Side-chain changes in a minibinder against a Bacteroidota carbohydrate-binding protein

The site on this Bacteroidota carbohydrate-binding protein posed a mixed chemical problem. Its strands presented backbone groups needing hydrogen-bond partners, aromatic rings needing cover from water, and acidic side chains that are costly to bury. A 69-residue minibinder met this surface mainly through its second and third strands and the loop between them. All structures and effects on binding were computed, and none was measured.

Target sequence: MDFGKKGAAGFTARVGTTHNSDVTMDVRLDRLTGPVIATVKVPLTGGDDRWETVKAEVKEKTTGVHDLYFIFNGKAAKDVMFFDYWTFLENN

Starting binder sequence: GLEVEASIDADGRARPTVSVSEPLSANSVIIVRRRQASPDADPSDPSGLIFFVRLIQDGRTTDREAVVR

Predicted structure:
């Protein structure tokens, strides 16, 4: 992903989960253990092609070209995630 | 399944669109990598880029790629 010189300020995604658990998705740079630039809570949508748009601020203005790692942090094996798409919002 | 497209956005940058049409298991990982389509490609020119996308879940790996056009 090329964030350019002005970088990204915001992150949005369409996500959901089937269980009432604390589920988050982290966005990390360059490595599986790389710096976390955004974290969203994955809402309980109940499945059946249901997603909600969630957003988070990007930590520190992230610039330039990076690989992206989207990591879901479910607590139970029965947690099922839905992921539709994502986008980044530029800085002004 | 895992679907990937690549396009040029309004600001002239290559952007991947990644979607998953099936439920993901807990602790799934999606990896998006941007690479040049060939070693001779201009790194500043988005029309020669490839996005490699990997989905890892339950010890299984799915790979997809999309070329910017």

Each trial altered the baseline, meaning the best design up to that point. Every changed residue belonged to the binder, and target residues are identified as such.

Trial 1. The changes were Asp11→Ala + Ala26→Leu + Val29→Gly. Asp11 lay near the like-charged target Glu90, Ala26 touched target Gly74 and shared a backbone hydrogen bond with target Asp79, and Val29 rested on target Leu32 and Ile71. Predicted binding dropped sharply. No reliable pose emerged, so crowding by leucine and loss of hydrophobic cover with glycine were only possible explanations.

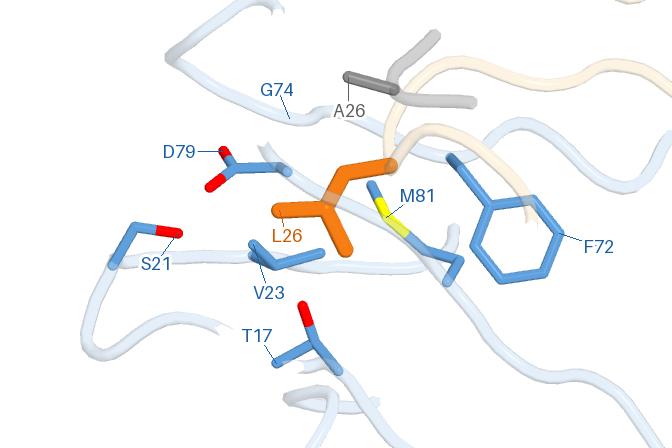
Ala26→Leu, overlaid on the earlier design's pose near target Phe72, Gly74, Asp79 and Met81, with the old side chain gray, the new one orange and target residues blue. Here and below, any dashes link polar atoms that lie close in one sampled model; some don't hold up in repeat predictions, and the text doesn't count them.

Trial 2. In Leu24→Phe + Ala26→Asp + Val29→Glu, Ala26 and Val29 began as above, while Leu24 lay against target Phe72 and Met81, bonding to the latter's backbone. The set was a large setback for predicted binding. The complex could not be modelled with confidence. Acids beside target Asp79 and a hydrophobic patch may have been unfavorable.

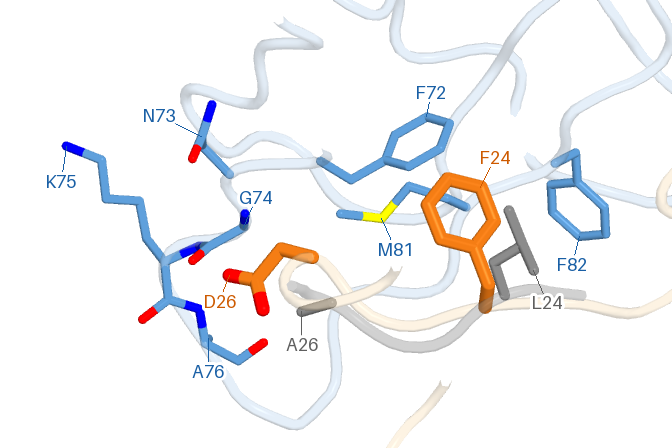
Leu24→Phe + Ala26→Asp, overlaid on the earlier design's pose near target Phe72, Gly74 and Met81.

Trial 3. This trial combined Val20→Ala + Ser21→Thr + Arg34→Gln. Val20 paired with the backbone of target Phe83, Ser21 had no lasting contact, and Arg34 touched target Met1 and Val65. Once these changes were made, the modelled interaction was strengthened, and the variant became the baseline. Ala20 kept the pairing and Thr21 stayed clear, although Leu24 lost target Phe72. Gln34 retained its contacts and added a hydrogen bond to the backbone of target Asp2, a plausible but unisolated source of the gain.

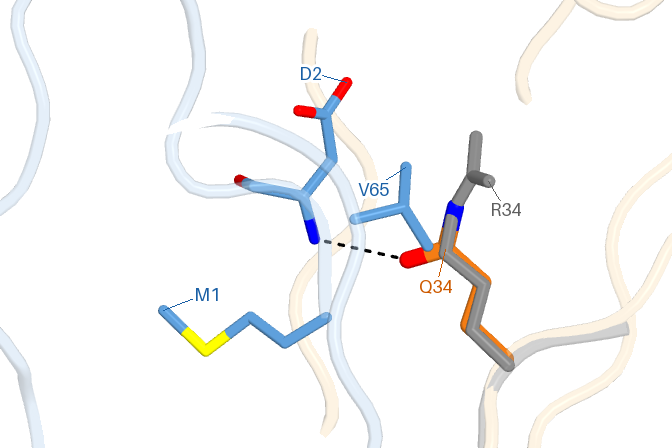
Arg34→Gln with target Met1, Asp2 and Val65.

Trial 4. The changes were Ser19→Gly + Asn27→Ser + Ile30→Val. Ser19 touched target Asp84, Asn27 paired with the backbone of target Phe72, and Ile30 paired with target Phe70 while covering its ring and that of target Phe83. With these in place, predicted binding was weaker than for the baseline. Gly19 and Ser27 only grazed the target, Val30 no longer reached target Phe83, and Arg33 and Arg35 lost polar bonds. The smaller residues probably left a looser interface.

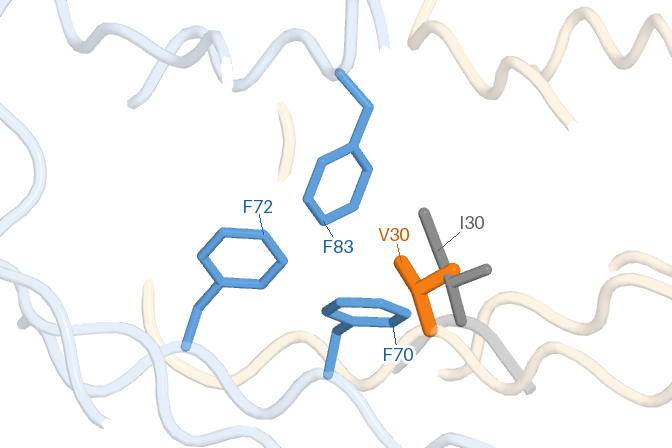
Ile30→Val with target Phe70, Phe72 and Phe83.

Trial 5. Ser19→Ala + Gln34→Arg + Arg35→Glu altered the contact with target Asp84, the glutamine bonded to target Asp2, and a salt bridge from Arg35 to target Asp67. On this prediction, the set would make binding weaker. Ala19 kept its contact and Arg34 formed a salt bridge with target Asp2, but Glu35 disengaged, and Val18 and Val32 lost target Trp86. Charge reversal near target Asp67 may have outweighed the new bridge.

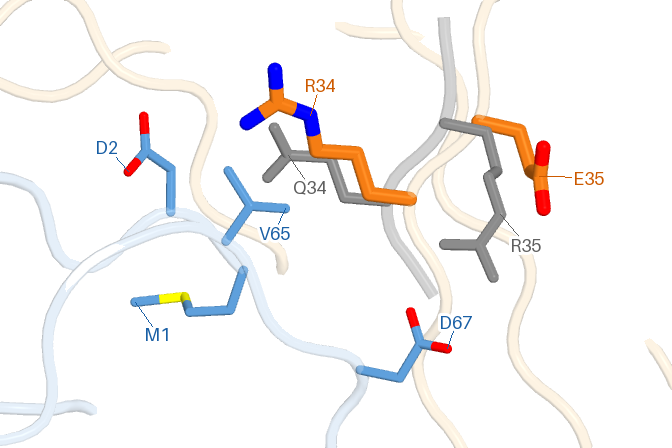
Gln34→Arg + Arg35→Glu with target Met1, Asp2, Val65 and Asp67.

Trial 6. The changes were Val18→Ile + Val29→Glu + Arg33→Tyr. Val18 touched target Phe83 and Trp86, Val29 covered target Leu32 and Ile71, and Arg33 made a salt bridge with target Asp67 and a hydrogen bond to target Tyr69. Predicted binding fell steeply. Ile18 and Glu29 kept the same neighbors, whereas Tyr33 lost both polar bonds. That loss and a carboxylate against hydrophobic residues were likely costs.

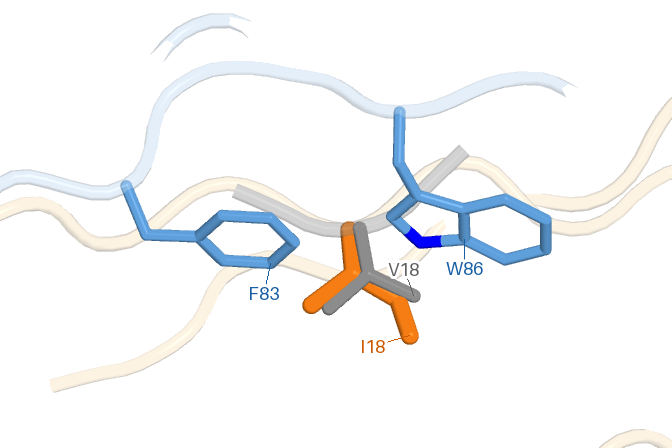
Val18→Ile with target Phe83 and Trp86.

Trial 7. Val18→Leu + Leu24→Phe + Ile30→Tyr involved the residues lying on target Phe83 and Trp86, pairing with target Met81, and covering target Phe70 and Phe83, respectively. Introduced together, they were a major setback for computed binding. Tyr30 added target Phe72, but Leu18 lost target Phe83, Phe24 lost its backbone bond, and Ala26, Arg33 and Arg35 lost polar bonds. The added bulk may have disturbed the alignment of the chains.

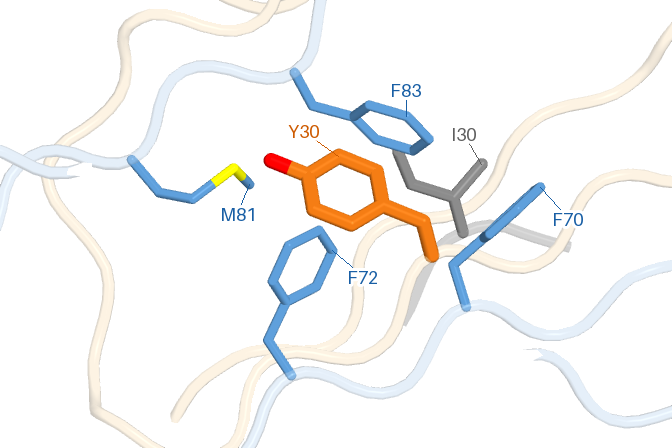
Ile30→Tyr with target Phe70, Phe72, Met81 and Phe83.

Trial 8. The changes were Pro16→Gln + Pro23→Asn + Ala26→Leu. Pro16 rested on target Trp86, Pro23 on target Val80 and Phe82, and Ala26 paired with target Asp79. Once they were made, the predicted interaction was severely undermined. No dependable pose remained to explain this, although replacing prolines would remove both rigidity and nonpolar surface.

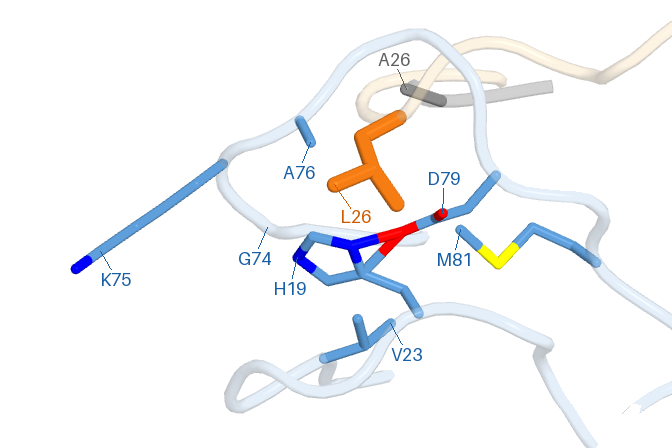
Ala26→Leu near target Gly74, Ala76, Asp79 and Met81.

Trial 9. Asp11→Trp + Leu24→Arg + Arg33→Phe replaced the acid near target Glu90, the leucine paired with target Met81, and the arginine bonded to target Asp67 and Tyr69. With these in place, predicted binding was far weaker than for the baseline. The binder's placement was uncertain. Charge in a nonpolar region at 24, and its removal at 33, were possible causes.

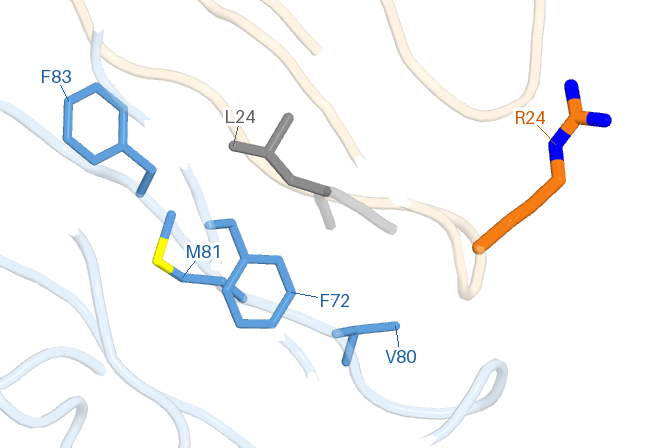
Leu24→Arg, overlaid on the earlier design's pose near target Phe72, Val80, Met81 and Phe83.

Trial 10. In Leu24→Ile + Arg33→Val + Phe51→Leu, Leu24 and Arg33 began as in the preceding trial, and Phe51, in the fourth strand, had no regular target contact. On this prediction, binding would be much weaker. Ile24 kept its backbone bond and lay against target Met81, while Leu51 stayed clear. Val33 merely touched target Asp67, and Arg35 lost its salt bridge, suggesting that this acid had been left without a partner.

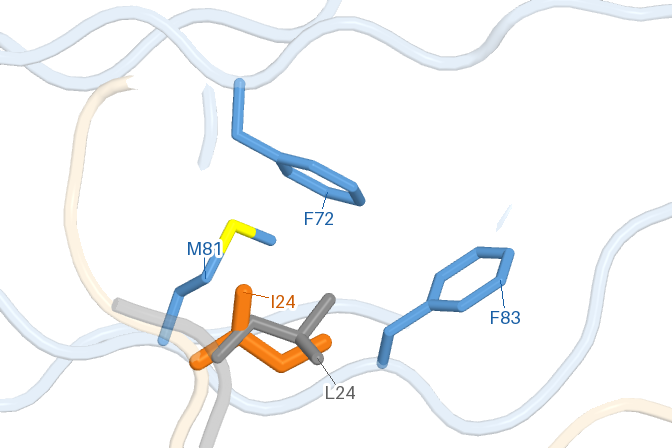
Leu24→Ile with target Phe72, Met81 and Phe83.

Trial 11. The changes were Asp11→Asn + Val18→Phe + Val67→Arg. Asp11 sat near target Glu90, Val18 touched target Phe83 and Trp86, and Val67 had no steady contact. Predicted binding rose, and all three were carried forward. Asn11 hydrogen-bonded to target Glu90, Phe18 additionally reached target Phe70, and Arg67 stayed clear. Pro16 and Thr17 gained contacts, while Ile30 and Val32 lost some aromatic packing. Relief of repulsion and a better-filled aromatic cluster could each have contributed.

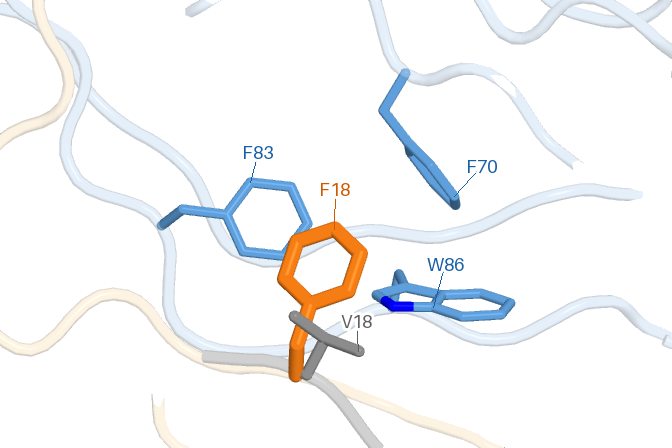
Val18→Phe with target Phe70, Phe83 and Trp86.

Trial 12. This trial combined Ser19→His + Ser28→Val + Gln34→Asn. Ser19 touched target Asp84, Ser28 paired with the backbone of target Phe72, and Gln34 touched target Met1 and Val65 and bonded to target Asp2. The combination was a large setback for modelled binding. Without a trustworthy pose, crowding at 19 or 28 and insufficient reach at 34 remained conjectures.

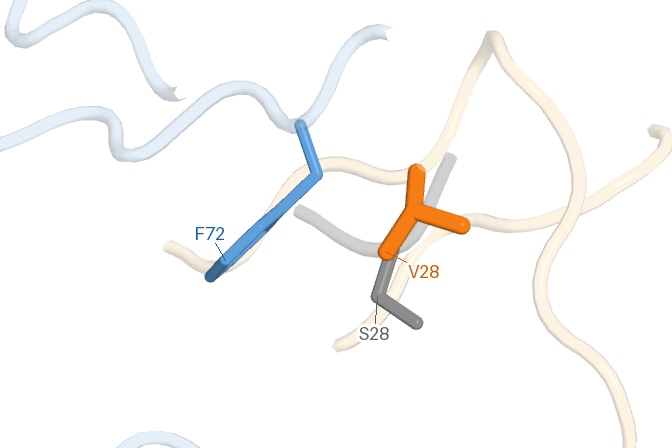
Ser28→Val with target Phe72.

Trial 13. The changes were Pro16→Val + Ile31→Arg. Pro16 lay against target Met1 and Trp86, and Ile31 against target Tyr69. Once both were made, the computed interaction was greatly undermined. Arg31 kept its neighbor, but Val16 lost target Met1, and Asn11 and Arg15 lost their hydrogen bonds to target Glu90 and Asp2. Although contacts appeared elsewhere, proline may have been holding this end of the strand in position.

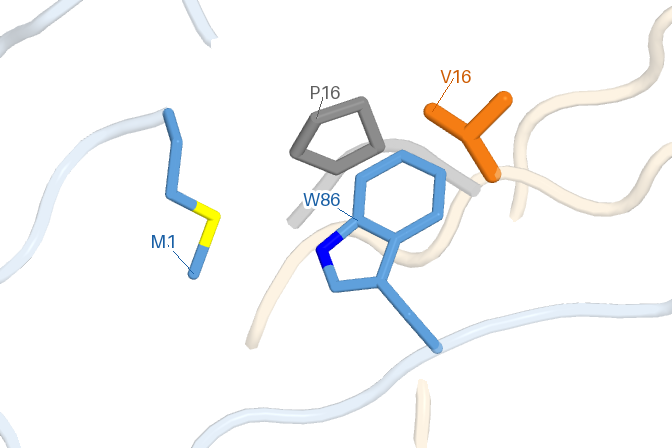
Pro16→Val with target Met1 and Trp86.

Trial 14. In Thr17→Asn + Val29→Ile, Thr17 had touched target Tyr85 and bonded to the backbone of target Trp86, and Val29 had covered target Leu32 and Ile71. With both in place, predicted binding was stronger than for the baseline, which this variant replaced. Asn17 kept those contacts and added packing and a further hydrogen bond with target Trp86, while Gln34 lost target Val65. Ile29 kept its neighbors and perhaps covered them more fully. Either change could have accounted for the gain.

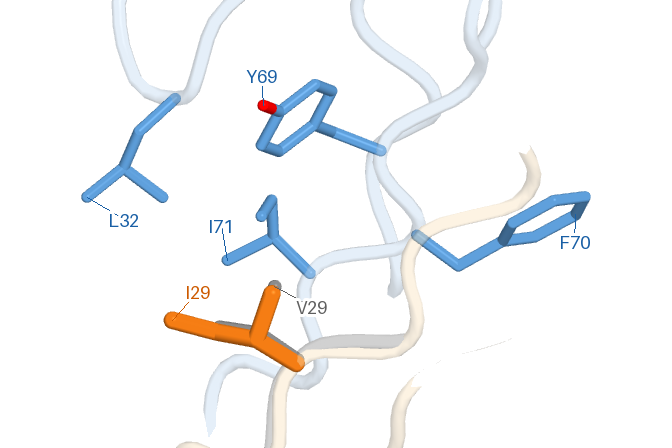
Val29→Ile with target Leu32, Tyr69, Phe70 and Ile71.

Trial 15. The changes were Arg13→Ser + Pro16→Trp + Arg33→Asn. Arg13 touched target Gly4 and formed a salt bridge with target Glu90, Pro16 touched target Met1 and Trp86, and Arg33 engaged target Asp67 and Tyr69. On this prediction, they would make binding far weaker. Ser13 disengaged, Trp16 kept only target Trp86, and Asn33 bonded to target Asp67 but lost target Tyr69. Arg15 and Arg35 also lost polar bonds. Reduced charge pairing at both ends of the site probably contributed.

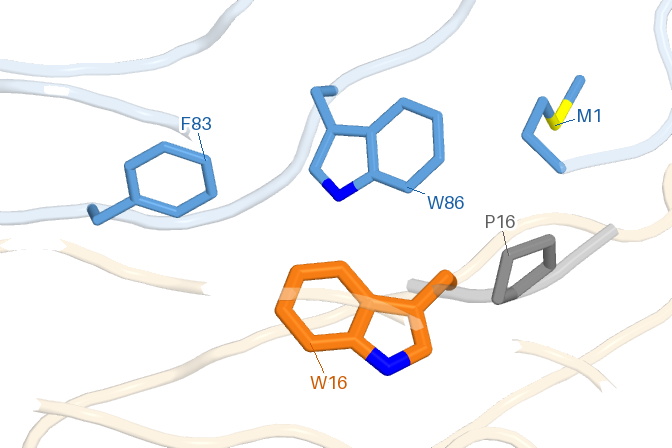
Pro16→Trp with target Met1, Phe83 and Trp86.

Trial 16. In Glu5→Gln + Arg13→His + Pro16→His, Glu5 had only brushed target Tyr85, while Arg13 and Pro16 began as in the preceding trial. Predicted binding dropped markedly. Gln5 made no lasting contact, His13 touched target Glu90 without a salt bridge, and His16 lost target Met1. Arg15 and Asn17 lost their bonds to the target backbone, again suggesting a displaced second strand.

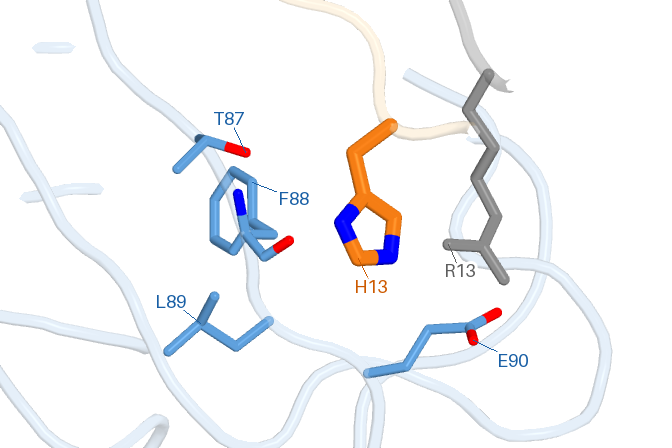
Arg13→His, with the old binder overlaid on the new pose, near target Thr87, Phe88, Leu89 and Glu90.

Trial 17. The changes were Arg15→Gly + Leu24→Phe. Arg15 touched target Met1 and bonded to the backbone of target Asp2, while Leu24 touched target Phe72 and paired with target Met81. The pair was a severe setback for predicted binding. Phe24 kept its backbone bond but packed against target Met81 and Phe83 instead of Phe72. Gly15 lost contact, Pro16 left target Met1, and Asn11 and Asn17 lost hydrogen bonds. Glycine may have loosened the strand, although its effect was not isolated.

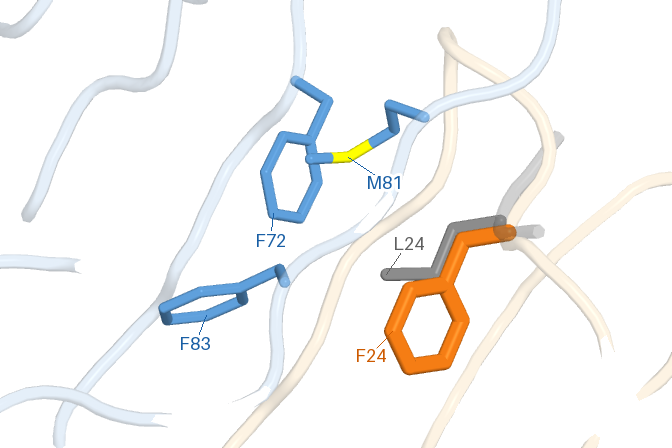
Leu24→Phe with target Phe72, Met81 and Phe83.

The best design overall came from trial 14. It carried Asp11→Asn + Thr17→Asn + Val18→Phe + Val20→Ala + Ser21→Thr + Val29→Ile + Arg34→Gln + Val67→Arg, had a confidently modelled interface, and was predicted to bind far better than the starting design.

Final binder sequence: GLEVEASIDANGRARPNFSATEPLSANSIIIVRQRQASPDADPSDPSGLIFFVRLIQDGRTTDREARVR

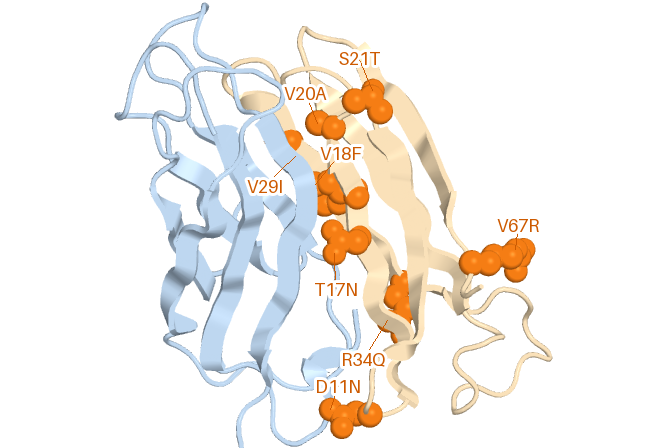
The final complex, with the target pale blue, the binder pale orange and side chains that differ from the start as orange spheres.

Because changes were always tested together, preferences at single positions were inferred. The predictions favored preserving backbone pairing from binder positions 20, 24 and 26 to target Phe83, Met81 and Asp79, and from 27, 28, 30 and 32 to target Phe72, Phe70 and Leu68. Around this framework they favored nonpolar side chains: Phe18 among target Phe70, Phe83 and Trp86, Ile29 over target Leu32 and Ile71, and the original Pro16, Pro23, Leu24, Ile30 and Ile31. At the margins they favored Arg13 by target Glu90, Arg15 by target Met1 and Asp2, Arg33 and Arg35 by target Asp67, and neutral amides at 11, 17 and 34 to bond with target Glu90, Trp86 and Asp2.

The predictions disfavored acids at 29 or beside the target's own acids, larger residues at 26, and glycine in the contacting strands. Every variant that replaced Pro16, Leu24 or Arg33 was also predicted to bind far more weakly.